The target is a DUF3077 domain-containing protein from Pseudomonas.

Target sequence: MPNNPNSPRYIPLTQHGLDGTVLLLDSQAPLKDLHACVDLRVRLATEFLDAVSSGKSGSADDYDLSAMAGTAHLLMQEACDVSRVIEQRLWEANPA

Starting minibinder sequence: DKENKRAANLDALAAVLKAVLEIFKDQGFGPEEAEEWEAEADEADDEEELIELLRKILRAVDSNPNNPLRRIVKALFKAFARLS

All structures and binding outcomes here are computed, not measured.

Binder A8, in helix 1, has no steady contact with the target. Could you tell me whether the A8K variant loses or gains affinity relative to the starting design?

Neither gain nor loss is predicted. The lysine only grazes target S66, probably too lightly to matter. The starting design remains the running best.

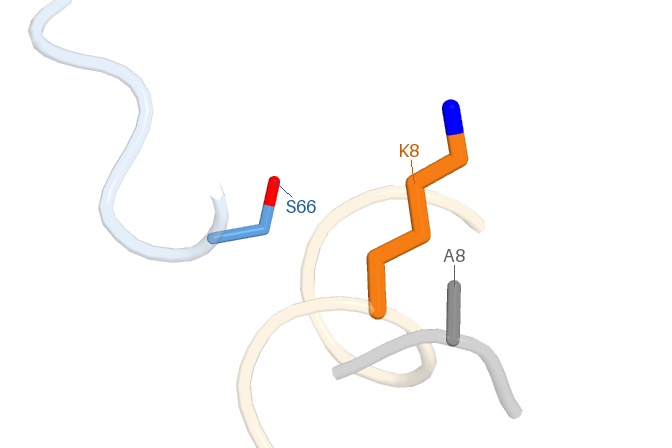
A8K near target S66, with the old side chain gray, the new one orange and target residues blue. Throughout, dashed lines are the polar contacts of just the one model drawn; the text counts only contacts that most of the models share.

Binder A75, in helix 4, rests against target L49 and D50. If we introduce A75R, should we expect the binder to improve?

No, expect a decline, and A75 stays. The variant cannot be placed on the target with confidence, so its contacts are unknown. Arginine may be too bulky for a spot that suits a methyl group.

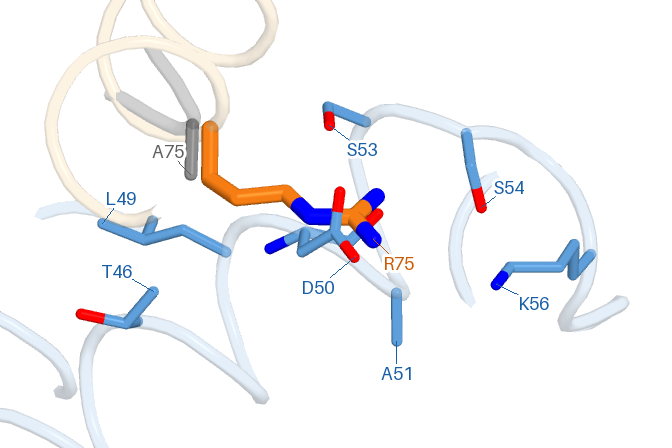
A75R overlaid on the earlier pose, near target T46, L49, D50 and S53.

Binder I72, in helix 4, touches target A45, T46 and M76. Is the I72L variant expected to keep, gain or lose binding?

It is likely to gain binding, and it becomes the running best. Leucine touches the same residues, so its different branching may simply fit better. Elsewhere, binder K5 and K25 form salt bridges with target D64 and E87, respectively, and binder F24 reaches target V42, while binder V20 leaves target M76.

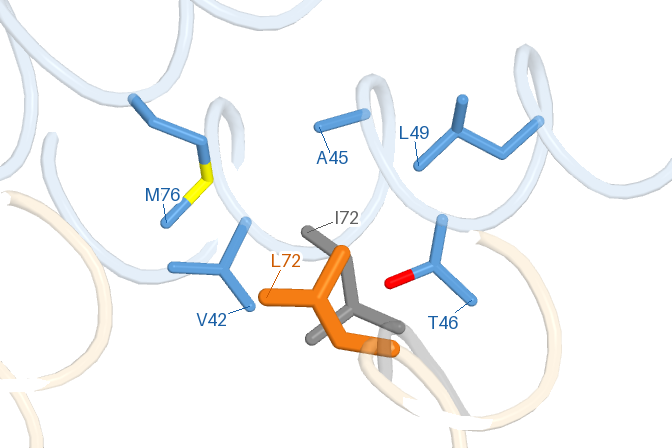
I72L among target A45, T46, L49 and M76.

Binder R82, in helix 4, lies against target S53 and hydrogen-bonds to the backbone of target V52. Is R82N deleterious to binding?

Yes, it is predicted to be deleterious, and R82 stays. Asparagine only brushes target K56, and the contacts just gained by binder K5, F24 and K25 disappear. The shorter side chain probably cannot reach the backbone that arginine holds.

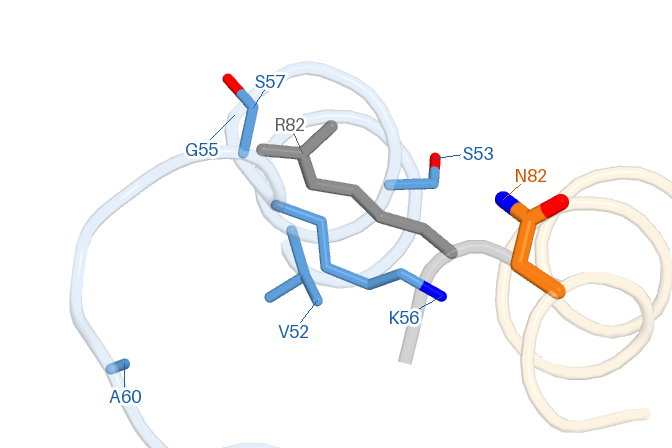
R82N near target V52, S53 and K56.

Binder L13, in helix 1, sits against target L65 and A69. Could you say whether the L13E variant loses or gains affinity relative to the running best?

It loses predicted affinity and is set aside. Glutamate keeps just a faint contact with target A69, and binder F80 also parts from target L65, among other shifts. A charged group is probably costly beside this nonpolar patch.

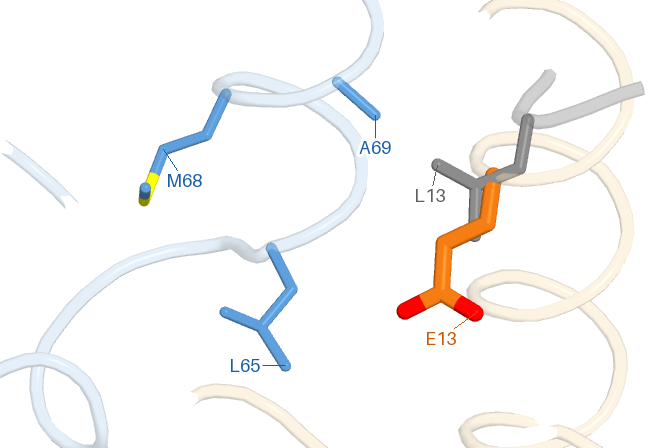
L13E beside target L65, M68 and A69.

Binder V16, in helix 1, contacts target A72 and H73. If we introduce V16L, should we expect an improvement?

Yes, improvement is expected, and V16L joins the running best. Leucine keeps both contacts and adds target A69 and M76. Its extra carbon seems to fill nonpolar space that valine leaves open, outweighing the loss of binder K25's salt bridge and binder L72's contact with target A45.

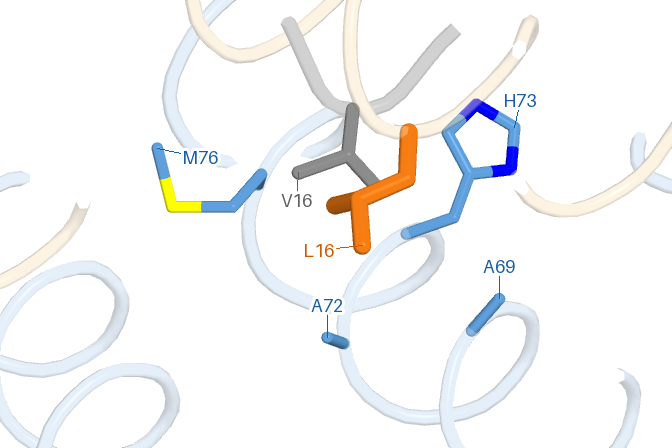
V16L among target A69, A72, H73 and M76.

Binder A79, in helix 4, nestles against target V52 and S53. Would you expect the A79V variant to keep, gain or lose binding?

It is likely to lose a great deal of binding, so alanine stays. Valine touches the same residues, but binder K5, L16 and F80 lose target D64, A69 and L65, respectively. The branched side chain may act as a wedge where the helices approach closely.

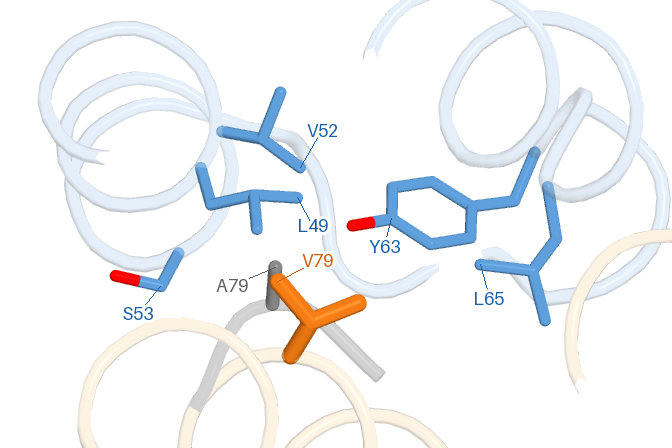
A79V near target L49, V52, S53 and Y63.

Binder D26, in a loop, has no steady target contact in the running best. Is D26A deleterious to binding?

Yes, the prediction is that it is deleterious, and D26 stays. Alanine lightly brushes target S83 and E87, and binder L69 picks up target V42. These contacts do not explain the decline.

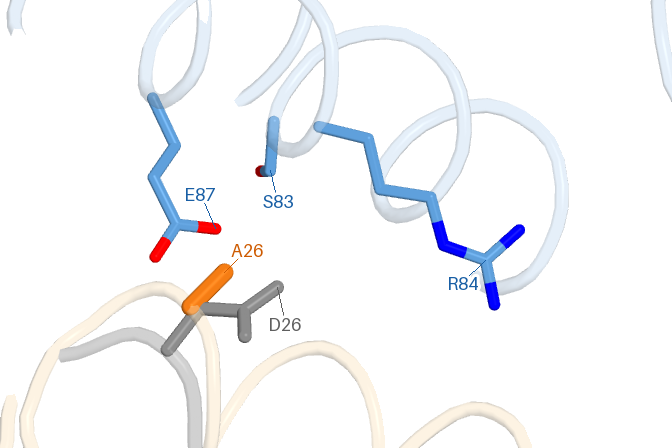
D26A near target S83, R84 and E87.

Binder N9, in helix 1, touches target L65 and hydrogen-bonds to the backbone of target S66. Can you tell whether the N9F variant loses or gains affinity?

Neither gain nor loss is expected, so the running best is unchanged. Phenylalanine lies against target L65, S66 and A69 without the hydrogen bond, while other contacts come and go. Added nonpolar contact may roughly offset the lost bond.

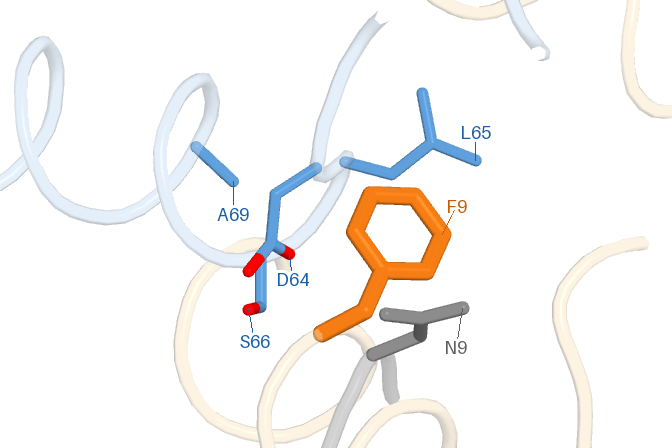
N9F beside target L65, S66 and A69.

Binder A15, in helix 1, touches target H73; in helix 4, binder P68 has no steady target contact and binder L76 meets target L49. If we introduce A15N, P68G and L76M together, should we expect the binder to improve?

Yes, improvement is expected, and all three are carried forward. Binder N15 and M76 keep the same partners, and G68 still has none. Binder F80 gains target L49 and A69, and binder L72 regains target A45, though binder E22 loses a salt bridge with target R84. Helix 4 may settle more snugly, but no single mutation can be credited.

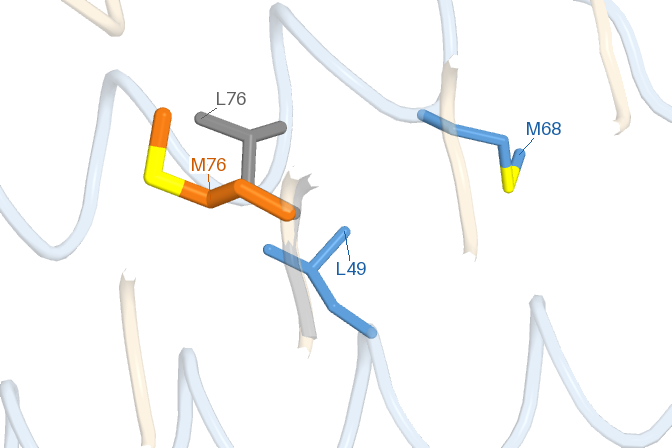
L76M near target L49 and M68.

Binder I23, in helix 1, lies against target A79 and C80. Is the I23L variant expected to keep, gain or lose binding?

It is likely to gain binding, and it becomes the running best. Leucine keeps both partners and reaches target V38, perhaps because it branches farther from the backbone. Binder E22 recovers its salt bridge with target R84 and binder F24 meets target V42, while binder A79 leaves target S53.

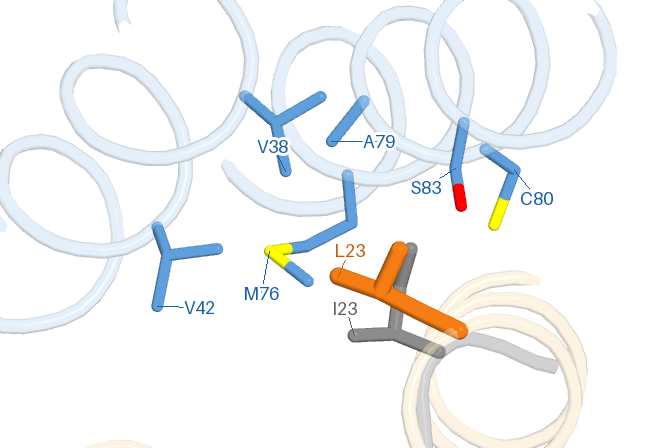
I23L among target V38, V42, A79 and C80.

Binder L16 touches target A72, H73 and M76, binder A75 touches target L49, and binder R82 now rests on target S53 and hydrogen-bonds to its backbone. Is the combination of L16M, A75V and R82D deleterious?

Yes, it is predicted to be deleterious, and none is kept. Methionine trades target M76 for A69, valine touches target T46, L49 and D50, and aspartate finds no steady partner. Binder L23 also loses target V38 and A79. Losing the hydrogen bond and nonpolar contacts may be responsible, but the mutations' effects cannot be separated.

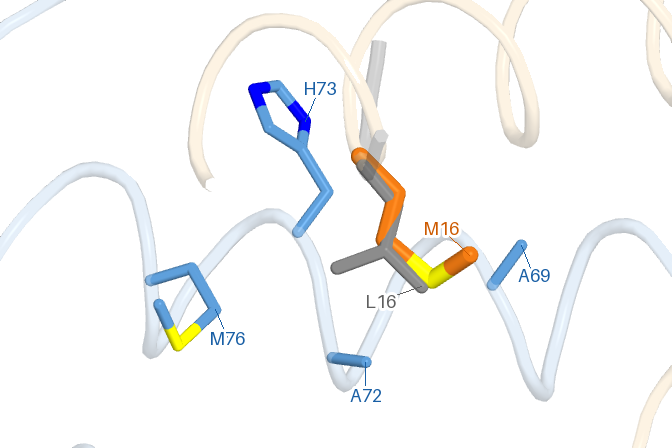
L16M among target A69, A72, H73 and M76.

Binder L23 contacts target V38, A79 and C80; in helix 4, binder R71 meets target T46 and binder R82 holds target S53. Could you tell me whether the variant with L23V, R71N and R82M loses or gains affinity?

It loses predicted affinity, and the running best stands. Valine exchanges target V38 for M76, asparagine only skims target T46, and methionine lies on target V52 and S53 without a hydrogen bond. Shorter reach or the missing bond could each contribute.

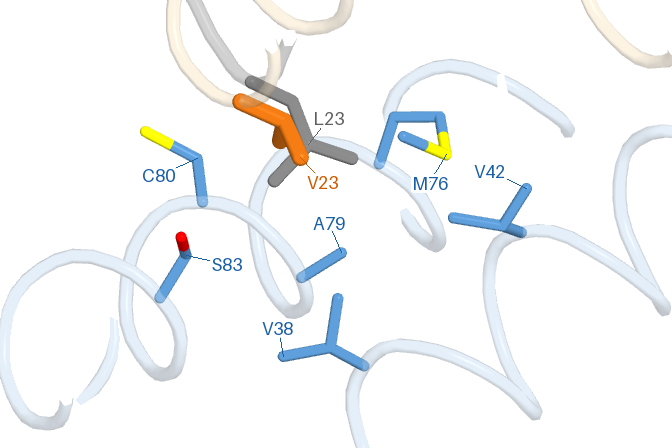
L23V near target V38, M76, A79 and C80.

Binder L16 sits against target A72, H73 and M76. If we introduce L16Y, should we expect the binder to improve?

No, expect a steep decline, and leucine stays. Tyrosine keeps those partners and adds target L49, but binder L23, F24 and F80 lose target V38, V42 and L49, respectively. Despite some new contacts elsewhere, the large, polar-tipped ring probably disrupts the surrounding fit.

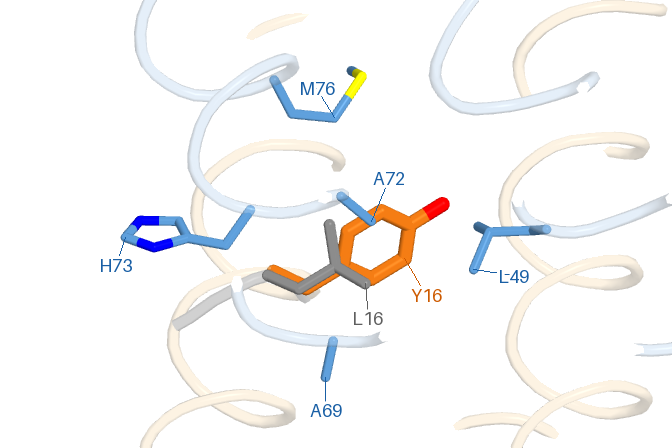
L16Y among target L49, A72, H73 and M76.

Binder A12, in helix 1, meets target S66 and A69; in helix 4, binder K78 grazes target S53 and binder F80 spans target L49, L65, M68 and A69. Is the variant with A12I, K78T and F80V expected to keep, gain or lose binding?

It is likely to lose binding and is dropped. Isoleucine retains only target A69, threonine rests on target S53, and valine scarcely reaches target L65 and M68. Removing the aromatic ring plausibly leaves a gap, though that mutation is not tested alone.

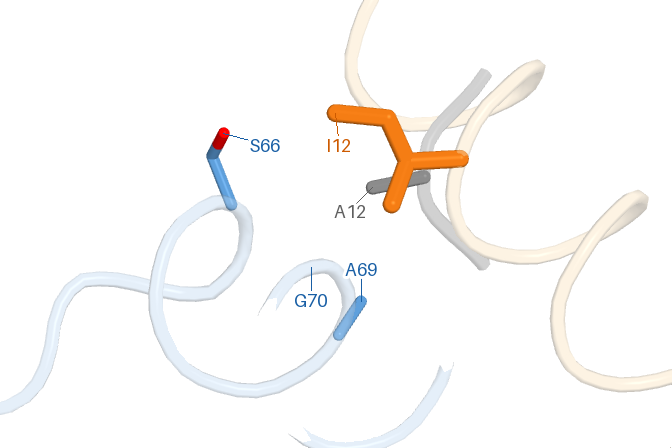
A12I beside target S66, A69 and G70.

Binder L16 still contacts target A72, H73 and M76. Is L16Q deleterious to binding?

Yes, it is predicted to be strongly deleterious, and leucine stays. Glutamine keeps only target A72, binder E22 loses target C80 and R84, and binder L23 loses target V38. A polar amide probably suits this largely nonpolar site poorly.

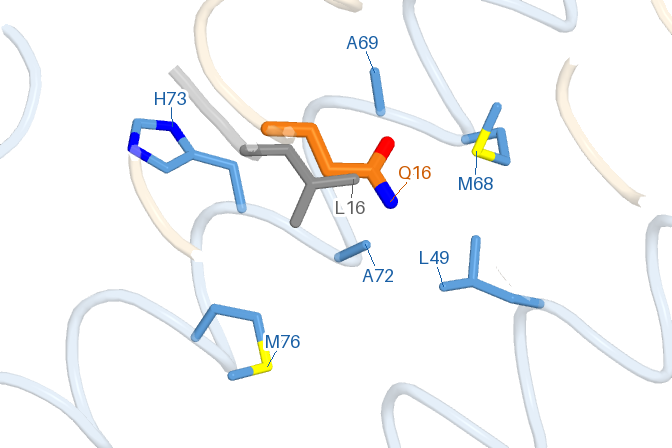
L16Q among target A69, A72, H73 and M76.

The best design overall carries A15N, V16L, I23L, P68G, I72L and L76M. It is predicted to bind far better than the starting design, with a confidently modelled interface.

Final sequence: DKENKRAANLDALANLLKAVLELFKDQGFGPEEAEEWEAEADEADDEEELIELLRKILRAVDSNPNNGLRRLVKAMFKAFARLS

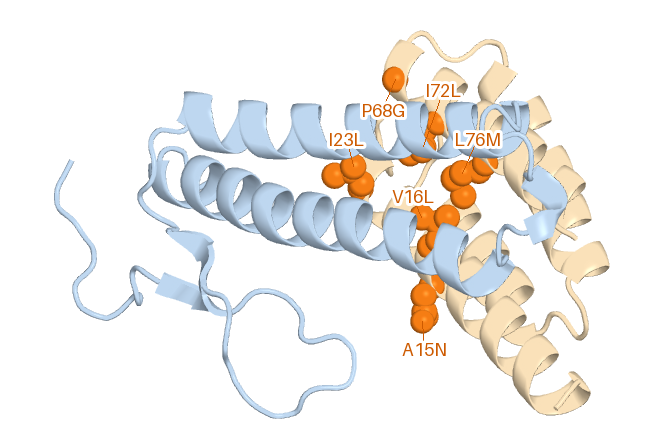
The final complex, with the target pale blue, the binder pale orange and side chains that differ from the start as orange spheres.

For this target, the predictions favor a closely fitted, mostly nonpolar face on binder helices 1 and 4. Leucine is the preferred residue among those tried at binder position 16 (against target A72, H73 and M76), position 23 (target V38, A79 and C80) and position 72 (target A45, T46 and M76). Binder L13 and F80 cover the patch around target L65, while small alanines suit binder positions 75 and 79 beside target L49.

At the edges, the predictions favor keeping binder R82, which reaches the target backbone at S53, and binder D26, whose role is unclear. Binder E22 pairs with target R84, and binder positions 8 and 9 tolerate the changes tried. What the predictions disfavor is a negative charge at binder position 13, a polar or bulky aromatic side chain at 16, added bulk at 75 or 79, and a short side chain at 82.